# Shaping a nanobody against a carrier domain

The target is a carrier domain-containing protein from Bacteroidota, and the sequence used may be just one domain of it.

Target sequence: MEQVKDKQFLLDYIKTEFLSNTEIEGFNEDTPLVSSRIMDSISTIQLVDFIEKEFEVEFFHHEVDQENLDSVNLMWEFIKSKKQ

The binder is a nanobody of 125 residues. Numbering runs sequentially along each chain and follows no antibody scheme.

Starting nanobody: QVQLVESGGGSVQAGGSLRLSCAASGYTVRNIEVGWFRQAPGKEREGVAALEWGGSSLYYADSVKGRFTVSLDNAKNTVYLQMNSLKPEDTALYYCAALVYVEGGGQPIIIGLYWGQGTQVTVSA

Backbone model:
């Protein structure tokens, strides 16, 4: 049975895998992640790997940037754009 | 375009040492952050060690702390991963990755990510 991989799935993954040690209050789909320095370089790269694998999309080199990665909403818009 | 070339992989007995190299070219290396990642068969790729710009901040996965050391040679635009006391569990395809940024008024702004093709490390019991 395949799980629906939607924006909530991405939000939950990030909270669980990258933010569990930060004790962030009020994390939501608009929370800045890269510009706020909540996510470091290693975590950012791991997240790109996750998105490419789970959503079956590809980042070109220059698409790995703050404008595509700074929140779950931005990531989700990027994912949707790559599928169409 | 940034190019990353890994070298130094190979086969070694447990307890041995290897040094991996990641040579970067095609962009100003002072504006990159380099990390080492590895992927064992059937597992997700994981972060191993990283060097921030200037070589002053380091990351190490708990599984490699005390055994692996990352370092930078600015003159050669090369990042090294020194791997000591190797274990069979360290067997994996090792990648370097470069996160490229520009300085925007005192804060780095990420503008790209580049991966090498990987170098195999095999540690026999």
């Amino acid at each position: 049975m395949e799980q629906v991989k939607d924006k909530q799935f991405l939000l939950d993954y990030i909270k669980t895998e990258f933010l569990s040690n930060t004790e962030i209050e009020g994390f939501n789909e608009d929370t800045p992640l890269v510009s706020s320095r909540i996510m470091d370089s290693i975590s950012t790269i791991q997240l790109v790997d996750f998105i490419e694998k789970e959503f079956e999309v590809e980042f070109f080199h220059h698409e790995v940037d703050q404008e595509n990665l700074d929140s779950v909403n931005l990531m989700w818009e990027f994912i949707k754009s790559k599928k169409q | 375009q940034v190019q990353l070339v890994e070298s130094g992989g190979g086969s070694v007995q447990a307890g041995g040492s290897l040094r991996l190299s990641c040579a970067a070219s095609g962009y100003t290396v002072r504006n990159i952050e380099v990390g080492w990642f590895r992927q064992a068969p059937g597992k997700e790729r994981e972060g191993v060690a990283a060097l921030e710009w200037g070589g002053s901040s380091l990351y190490y996965a708990d599984s490699v702390k005390g055994r692996f050391t990352v370092s930078l040679d600015n003159a050669k635009n090369t990042v090294y991963l020194q791997m000591n006391s190797l274990k069979p569990e360290d067997t994996a395809l090792y990648y370097c990755a470069a996160l490229v940024y520009v300085e925007g008024g005192g804060q780095p702004i990420i503008i790209g990510l580049y991966w090498g093709q990987g170098t195999q490390v095999t540690v026999s019991a």

The target's site combines helical residues, including Ser41, Ile42, Ile45, Val48, Asp49, Lys53, His61 and Gln66, with loop residues such as Val34, Asp40, Val64 and Asp65. All structures and binding changes here are computational predictions, not observations. Each design changes the nanobody and is compared with the incumbent, the best design so far.

## CDR3 between Ile45 and Gln66 of the target

I110F+Y114T scores far below the starting design. In the incumbent, Ile110 rests on target Val34 and pairs its backbone with Gln66, while Tyr114 lies against target His61. The variant has no reliable pose, so its contacts are unknown. Phenylalanine may be too bulky, or threonine too small to replace a ring.

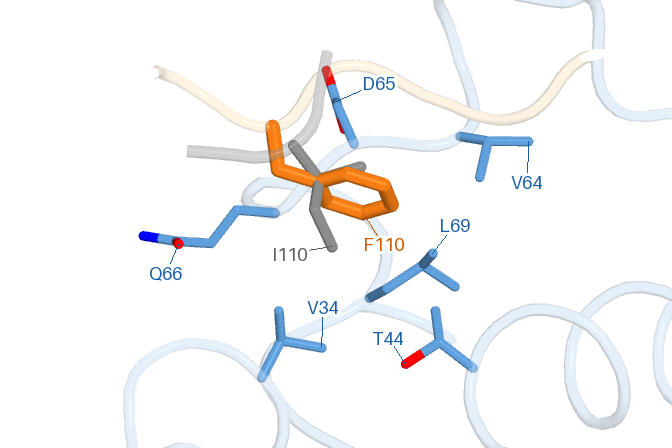
I110F on the earlier design's pose, with the old side chain gray, the new one orange, and target residues including Val34, Val64 and Gln66 blue. The close-ups each come from a single predicted structure, whose polar contacts are dashed; the discussion ignores those that don't recur across predictions.

G112L+L113I is predicted to be severely damaging. Gly112 and Leu113 make backbone hydrogen bonds with target Val64 and His61, respectively, and the leucine side chain covers target Ile45, Val48 and Val64. The model cannot place the variant with confidence. Glycine allows close backbone approaches that any side chain might obstruct.

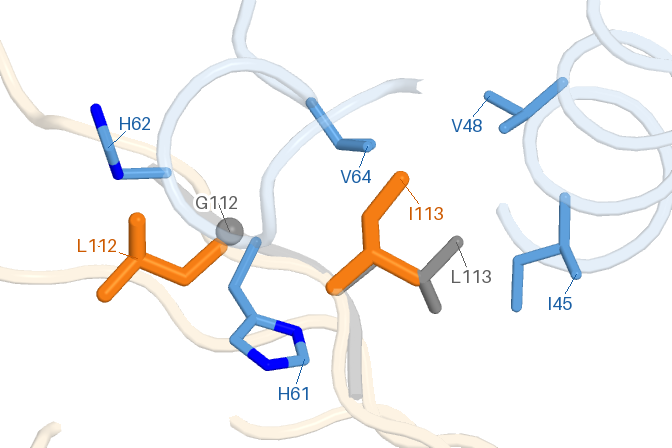
G112L+L113I overlaid on the earlier pose, with target Ile45, Val48, His61 and Val64.

With L113V+Y114R, predicted binding is much weaker and no dependable complex forms. Valine has less reach than leucine toward the target's hydrophobic patch, and arginine replaces the ring beside target His61 with a flexible, charged chain. Either could be responsible.

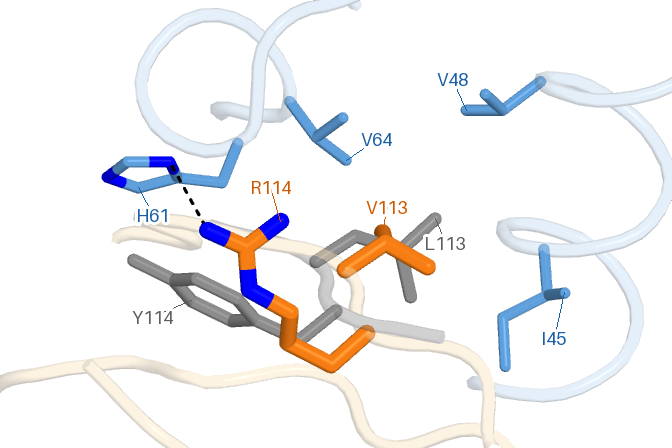
L113V+Y114R near target Ile45, Val48, His61 and Val64.

A97L+Y114R is far less likely to bind, by the model. The small methyl group of Ala97 already meets target Ile45, so leucine may not fit. The pose is uncertain, and the repeated arginine keeps us from blaming leucine alone.

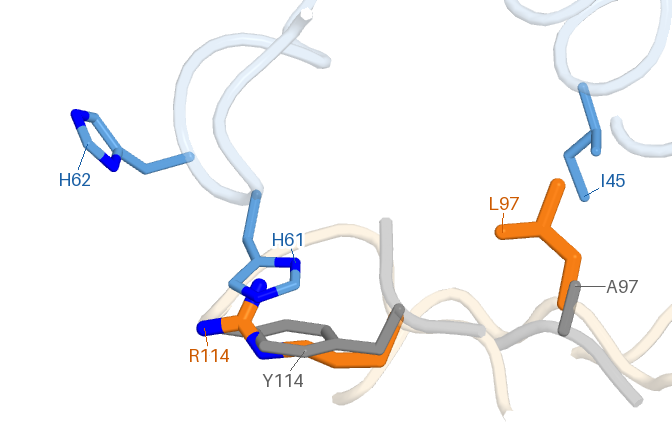
A97L+Y114R set on the earlier pose, beside target Ile45, His61 and His62.

## Around target Ser41, Ile45 and His61

E33N+L99R is expected to hurt badly. In CDR1, Glu33 hydrogen-bonds to target Ser41, while Leu99 of CDR3 contacts both Ser41 and Ile45. No convincing arrangement replaces these contacts. Burying arginine against a hydrophobic residue is plausibly costly, and losing the carboxylate may add to that cost.

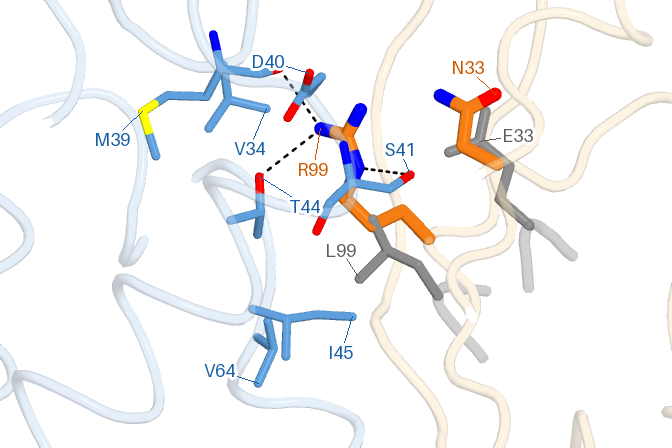
E33N+L99R with target Asp40, Ser41, Thr44 and Ile45.

A97V+L113V scores well below the incumbent and yields no trustworthy pose. Both original side chains touch target Ile45, and both replacements remain hydrophobic. Shape therefore seems to matter as well as greasiness: adding bulk at one position need not repay its removal at another.

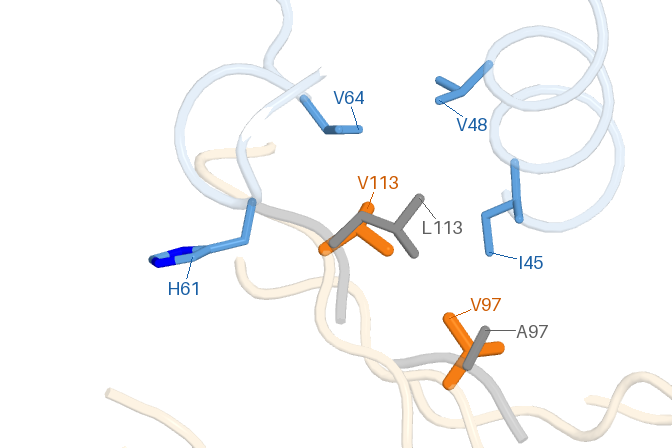
A97V+L113V around target Ile45, Val48 and Val64.

For L113I+Y114N, predicted binding is again much weaker, with the placement unresolved. Isoleucine matches leucine in size but branches nearer the backbone, which could disturb the pairing with target His61. Asparagine also gives up the ring that lies on that histidine.

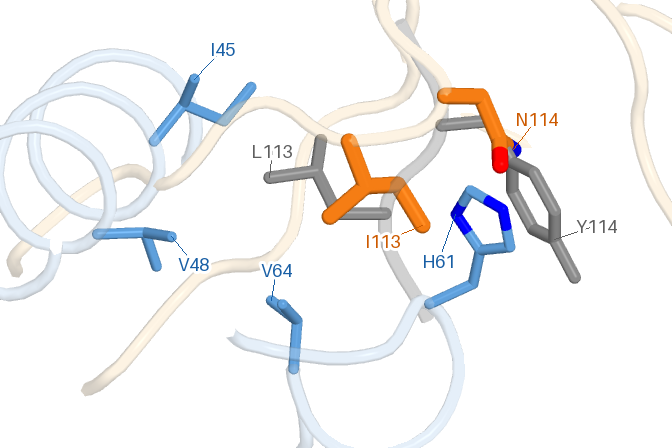
L113I+Y114N superposed on the earlier pose, with target Ile45, Val48 and His61.

E33D+A50G scores above the starting design and becomes the incumbent. Asp33 retains the hydrogen bond to target Ser41 and now also packs against it. In CDR2, Gly50 only grazes target Ile42, on which Ala50 rested, and framework Phe37 gains contact with target Gln46. Shorter side chains may let the surfaces settle closer, though the changes cannot be credited separately.

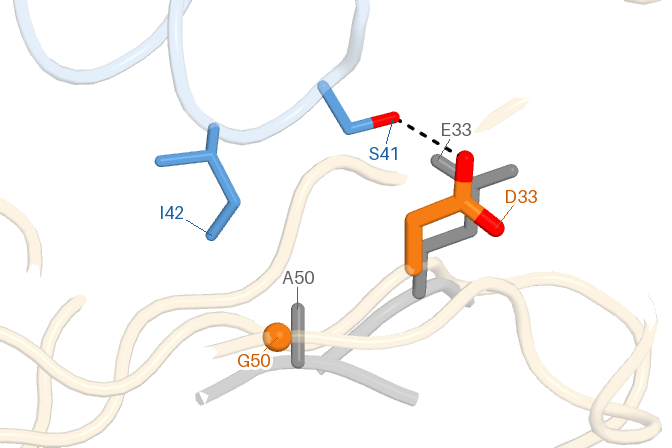
E33D+A50G next to target Ser41 and Ile42.

L99N+Y114H is predicted to be very damaging. In the new incumbent, Leu99 spans target Ser41, Thr44 and Ile45, a partly nonpolar surface that probably suits asparagine poorly. Histidine keeps a ring opposite target His61, but a smaller, more polar one. The model finds no firm pose.

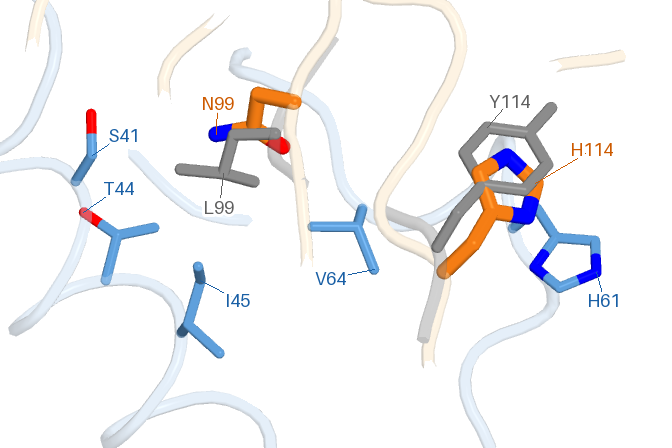
L99N+Y114H placed on the earlier pose, with target Ser41, Thr44, Ile45 and His61.

## The CDR3 backbone and its neighbours

L113S+Y114Q falls far below the incumbent in score, and its binding mode is undefined. Serine cannot cover target Ile45, Val48 and Val64 as leucine does, and glutamine has no aromatic face to offer target His61. Losing this packing is a likely explanation.

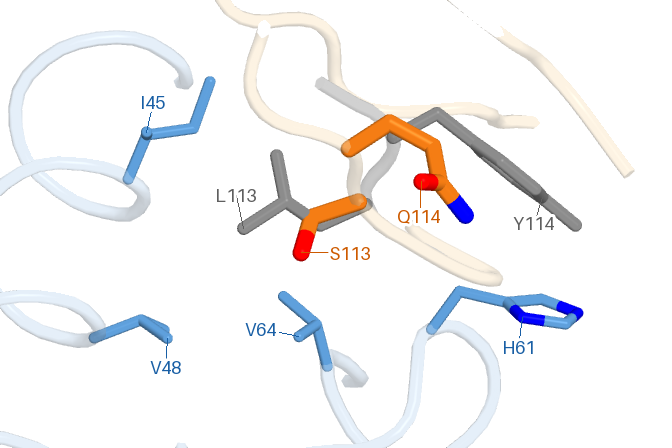
L113S+Y114Q mapped onto the earlier pose, near target Ile45, Val48, His61 and Val64.

A97M+G112H is expected to hurt greatly. It enlarges the alanine against target Ile45 and the glycine paired with target Val64. With no credible pose to inspect, crowding is an inference, but it fits every substitution tried at both positions.

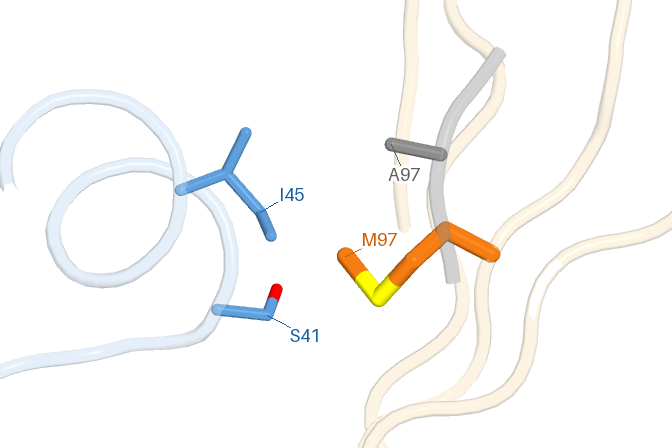
A97M beside target Ser41 and Ile45.

By the model, D33N+G112Y is much less likely to bind. Asparagine could still hydrogen-bond to target Ser41, though without aspartate's charge, while tyrosine adds a large ring where the binder's backbone meets target Val64. The complex is too uncertain to show which matters.

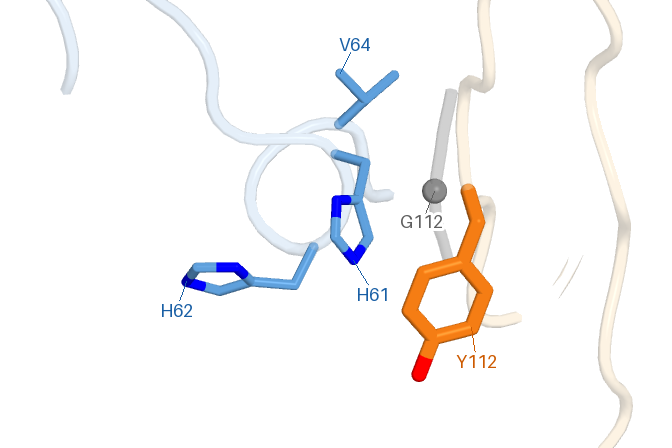
G112Y with target His61, His62 and Val64.

V100P+I111P makes predicted binding far weaker, leaving no well-defined complex. Val100 has no consistent target contact, and Ile111 merely brushes target His61, His62, Val64 and Asp65, so lost contacts explain little. Proline restricts the backbone and removes an amide hydrogen, and may distort the CDR3 stretch that pairs with the target.

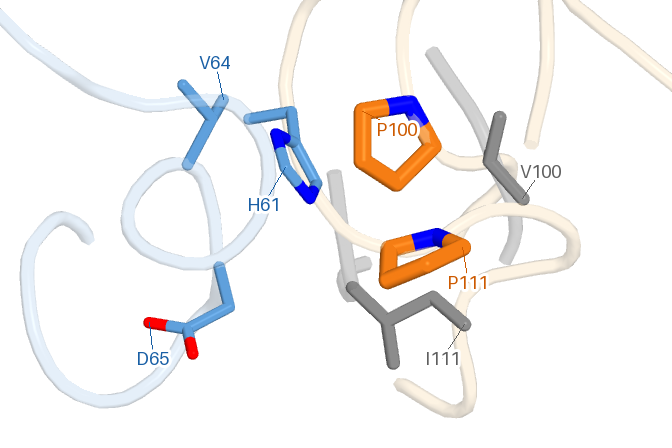
V100P+I111P with target His61, Val64 and Asp65.

## CDR1, CDR2 and the edges of the site

E52Q+Y59F is predicted to be tolerated, scoring about level with the incumbent, which stays. Gln52 packs on target Asp40, where Glu52 had no stable contact, and binder Gln107 gains a hydrogen bond to the backbone of target Ser35. Phe59 meets target Ile42 as tyrosine did, suggesting that the hydroxyl is dispensable. The added contacts bring no clear net gain.

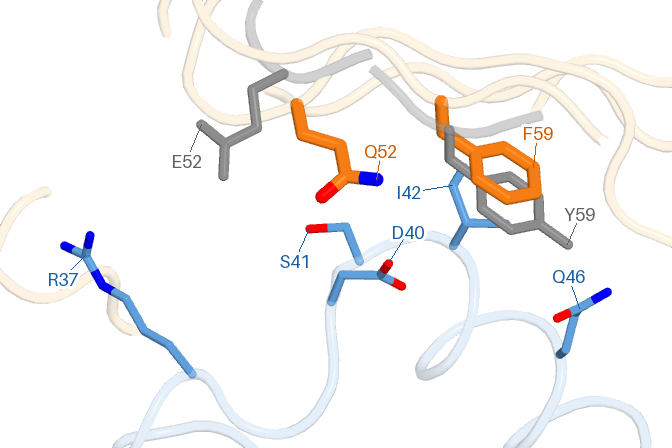
E52Q+Y59F near target Arg37, Asp40, Ser41 and Ile42.

V34L+L99E scores far lower, without a reliable pose. The binder's Val34 hardly reaches target Ile42, and enlarging it might disturb the nanobody's own packing. Glutamate puts a charge where Leu99 covered target Thr44 and Ile45. Designs with positive, neutral polar and negative replacements at 99 have all scored poorly, pointing to a need for nonpolar contact.

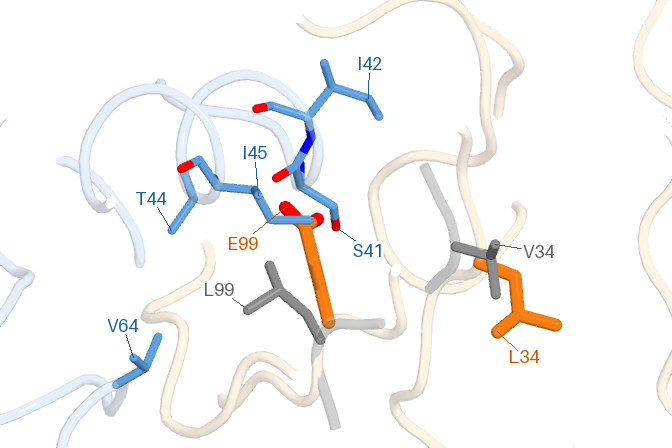
V34L+L99E shown on the earlier pose, with target Ser41, Ile42, Thr44 and Ile45.

W53N+I110L is predicted to be advantageous and takes over as the incumbent. Leu110 keeps isoleucine's contacts with target Val34 and Asp65 and its backbone bond to Gln66, while adding packing on Val64 and Gln66. Asn53 just grazes target Arg37, whereas Trp53 had no lasting contact.

Elsewhere, binder Glu52 now packs on and hydrogen-bonds to target Ser41, and binder Ile109 meets target Gln66. Binder Phe37 loses target Gln46, and Leu113 loses a hydrogen bond to target His61 but keeps their backbone pairing. Leucine may fit this hollow better than isoleucine or the larger phenylalanine, although W53N could also contribute.

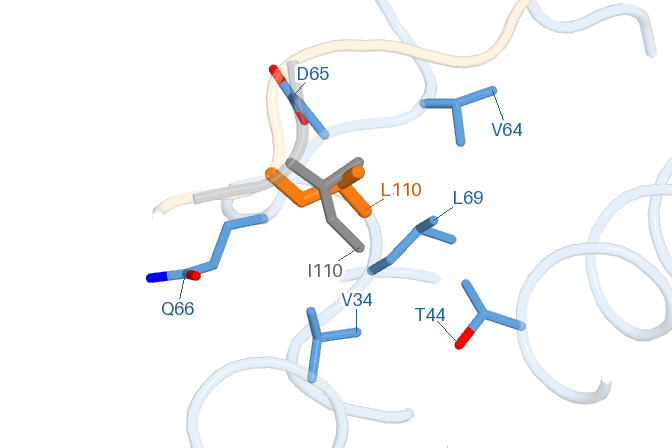
I110L among target Val34, Val64, Asp65 and Gln66.

T28S+I109V leaves predicted binding about the same, so the incumbent is kept. Neither threonine nor serine at 28 holds a target contact, and Val109 leans on target Gln66 as Ile109 did. The lost methyl groups seem to matter little.

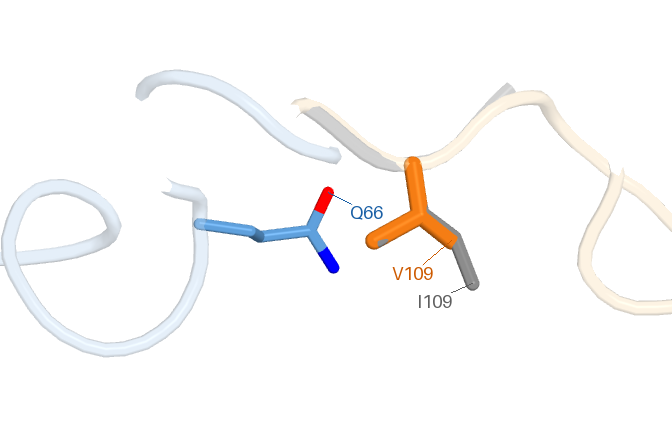
I109V against target Gln66.

I109V+I111V also scores about even and is not carried forward. Val109 again meets target Gln66, and Val111, like isoleucine, only skims the target around His61 and Val64. Unlike proline, valine preserves the backbone amide and the branched shape, which may explain the tolerance.

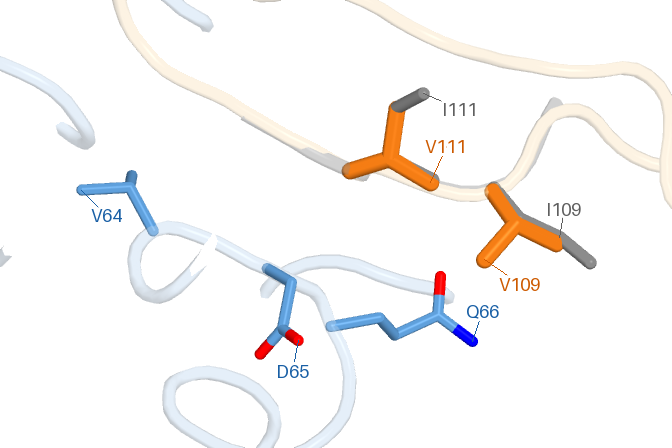
I109V+I111V beside target Val64, Asp65 and Gln66.

## What the target wants from a binder

The best design carries E33D+A50G+W53N+I110L. It scores far above the start, and its predicted interface is confident.

Final nanobody: QVQLVESGGGSVQAGGSLRLSCAASGYTVRNIDVGWFRQAPGKEREGVAGLENGGSSLYYADSVKGRFTVSLDNAKNTVYLQMNSLKPEDTALYYCAALVYVEGGGQPILIGLYWGQGTQVTVSA

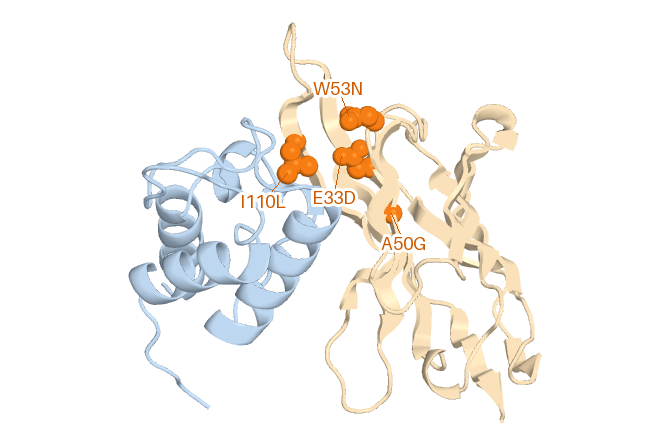
The whole final complex, with the target pale blue, the binder pale orange and side chains that differ from the start as orange spheres.

Because changes were always paired, preferences at single positions remain inferences. The predictions favor a closely fitted hydrophobic centre on target Ile45, Val48 and Val64, with leucine at binder positions 99 and 113 and a small alanine at 97. They favor a CDR3 backbone that pairs with target Gln66, Val64 and His61 through Leu110, Gly112 and Leu113. Binder Tyr114 adds a ring and, in the final complex, a hydrogen bond to that histidine.

At target Ser41, the favored design offers hydrogen bonds from Asp33 and Glu52, even though Glu52 sits near the like charge of target Asp40. Target Ile42 takes an aromatic ring at binder 59, either tyrosine or phenylalanine, with glycine nearby at 50. Framework contacts persist but were never varied: binder Phe37 and Trp115 cover target Ile45, and binder Glu44 and Arg45 form salt bridges with target Lys53 and Asp49, respectively.

The predictions argue against added bulk at binder 97 or 112, polar or charged residues at 99, replacing Leu113 or Tyr114, and introducing prolines together at 100 and 111. Conservative trimming at the peripheral positions 28, 109 and 111 is expected to make little difference.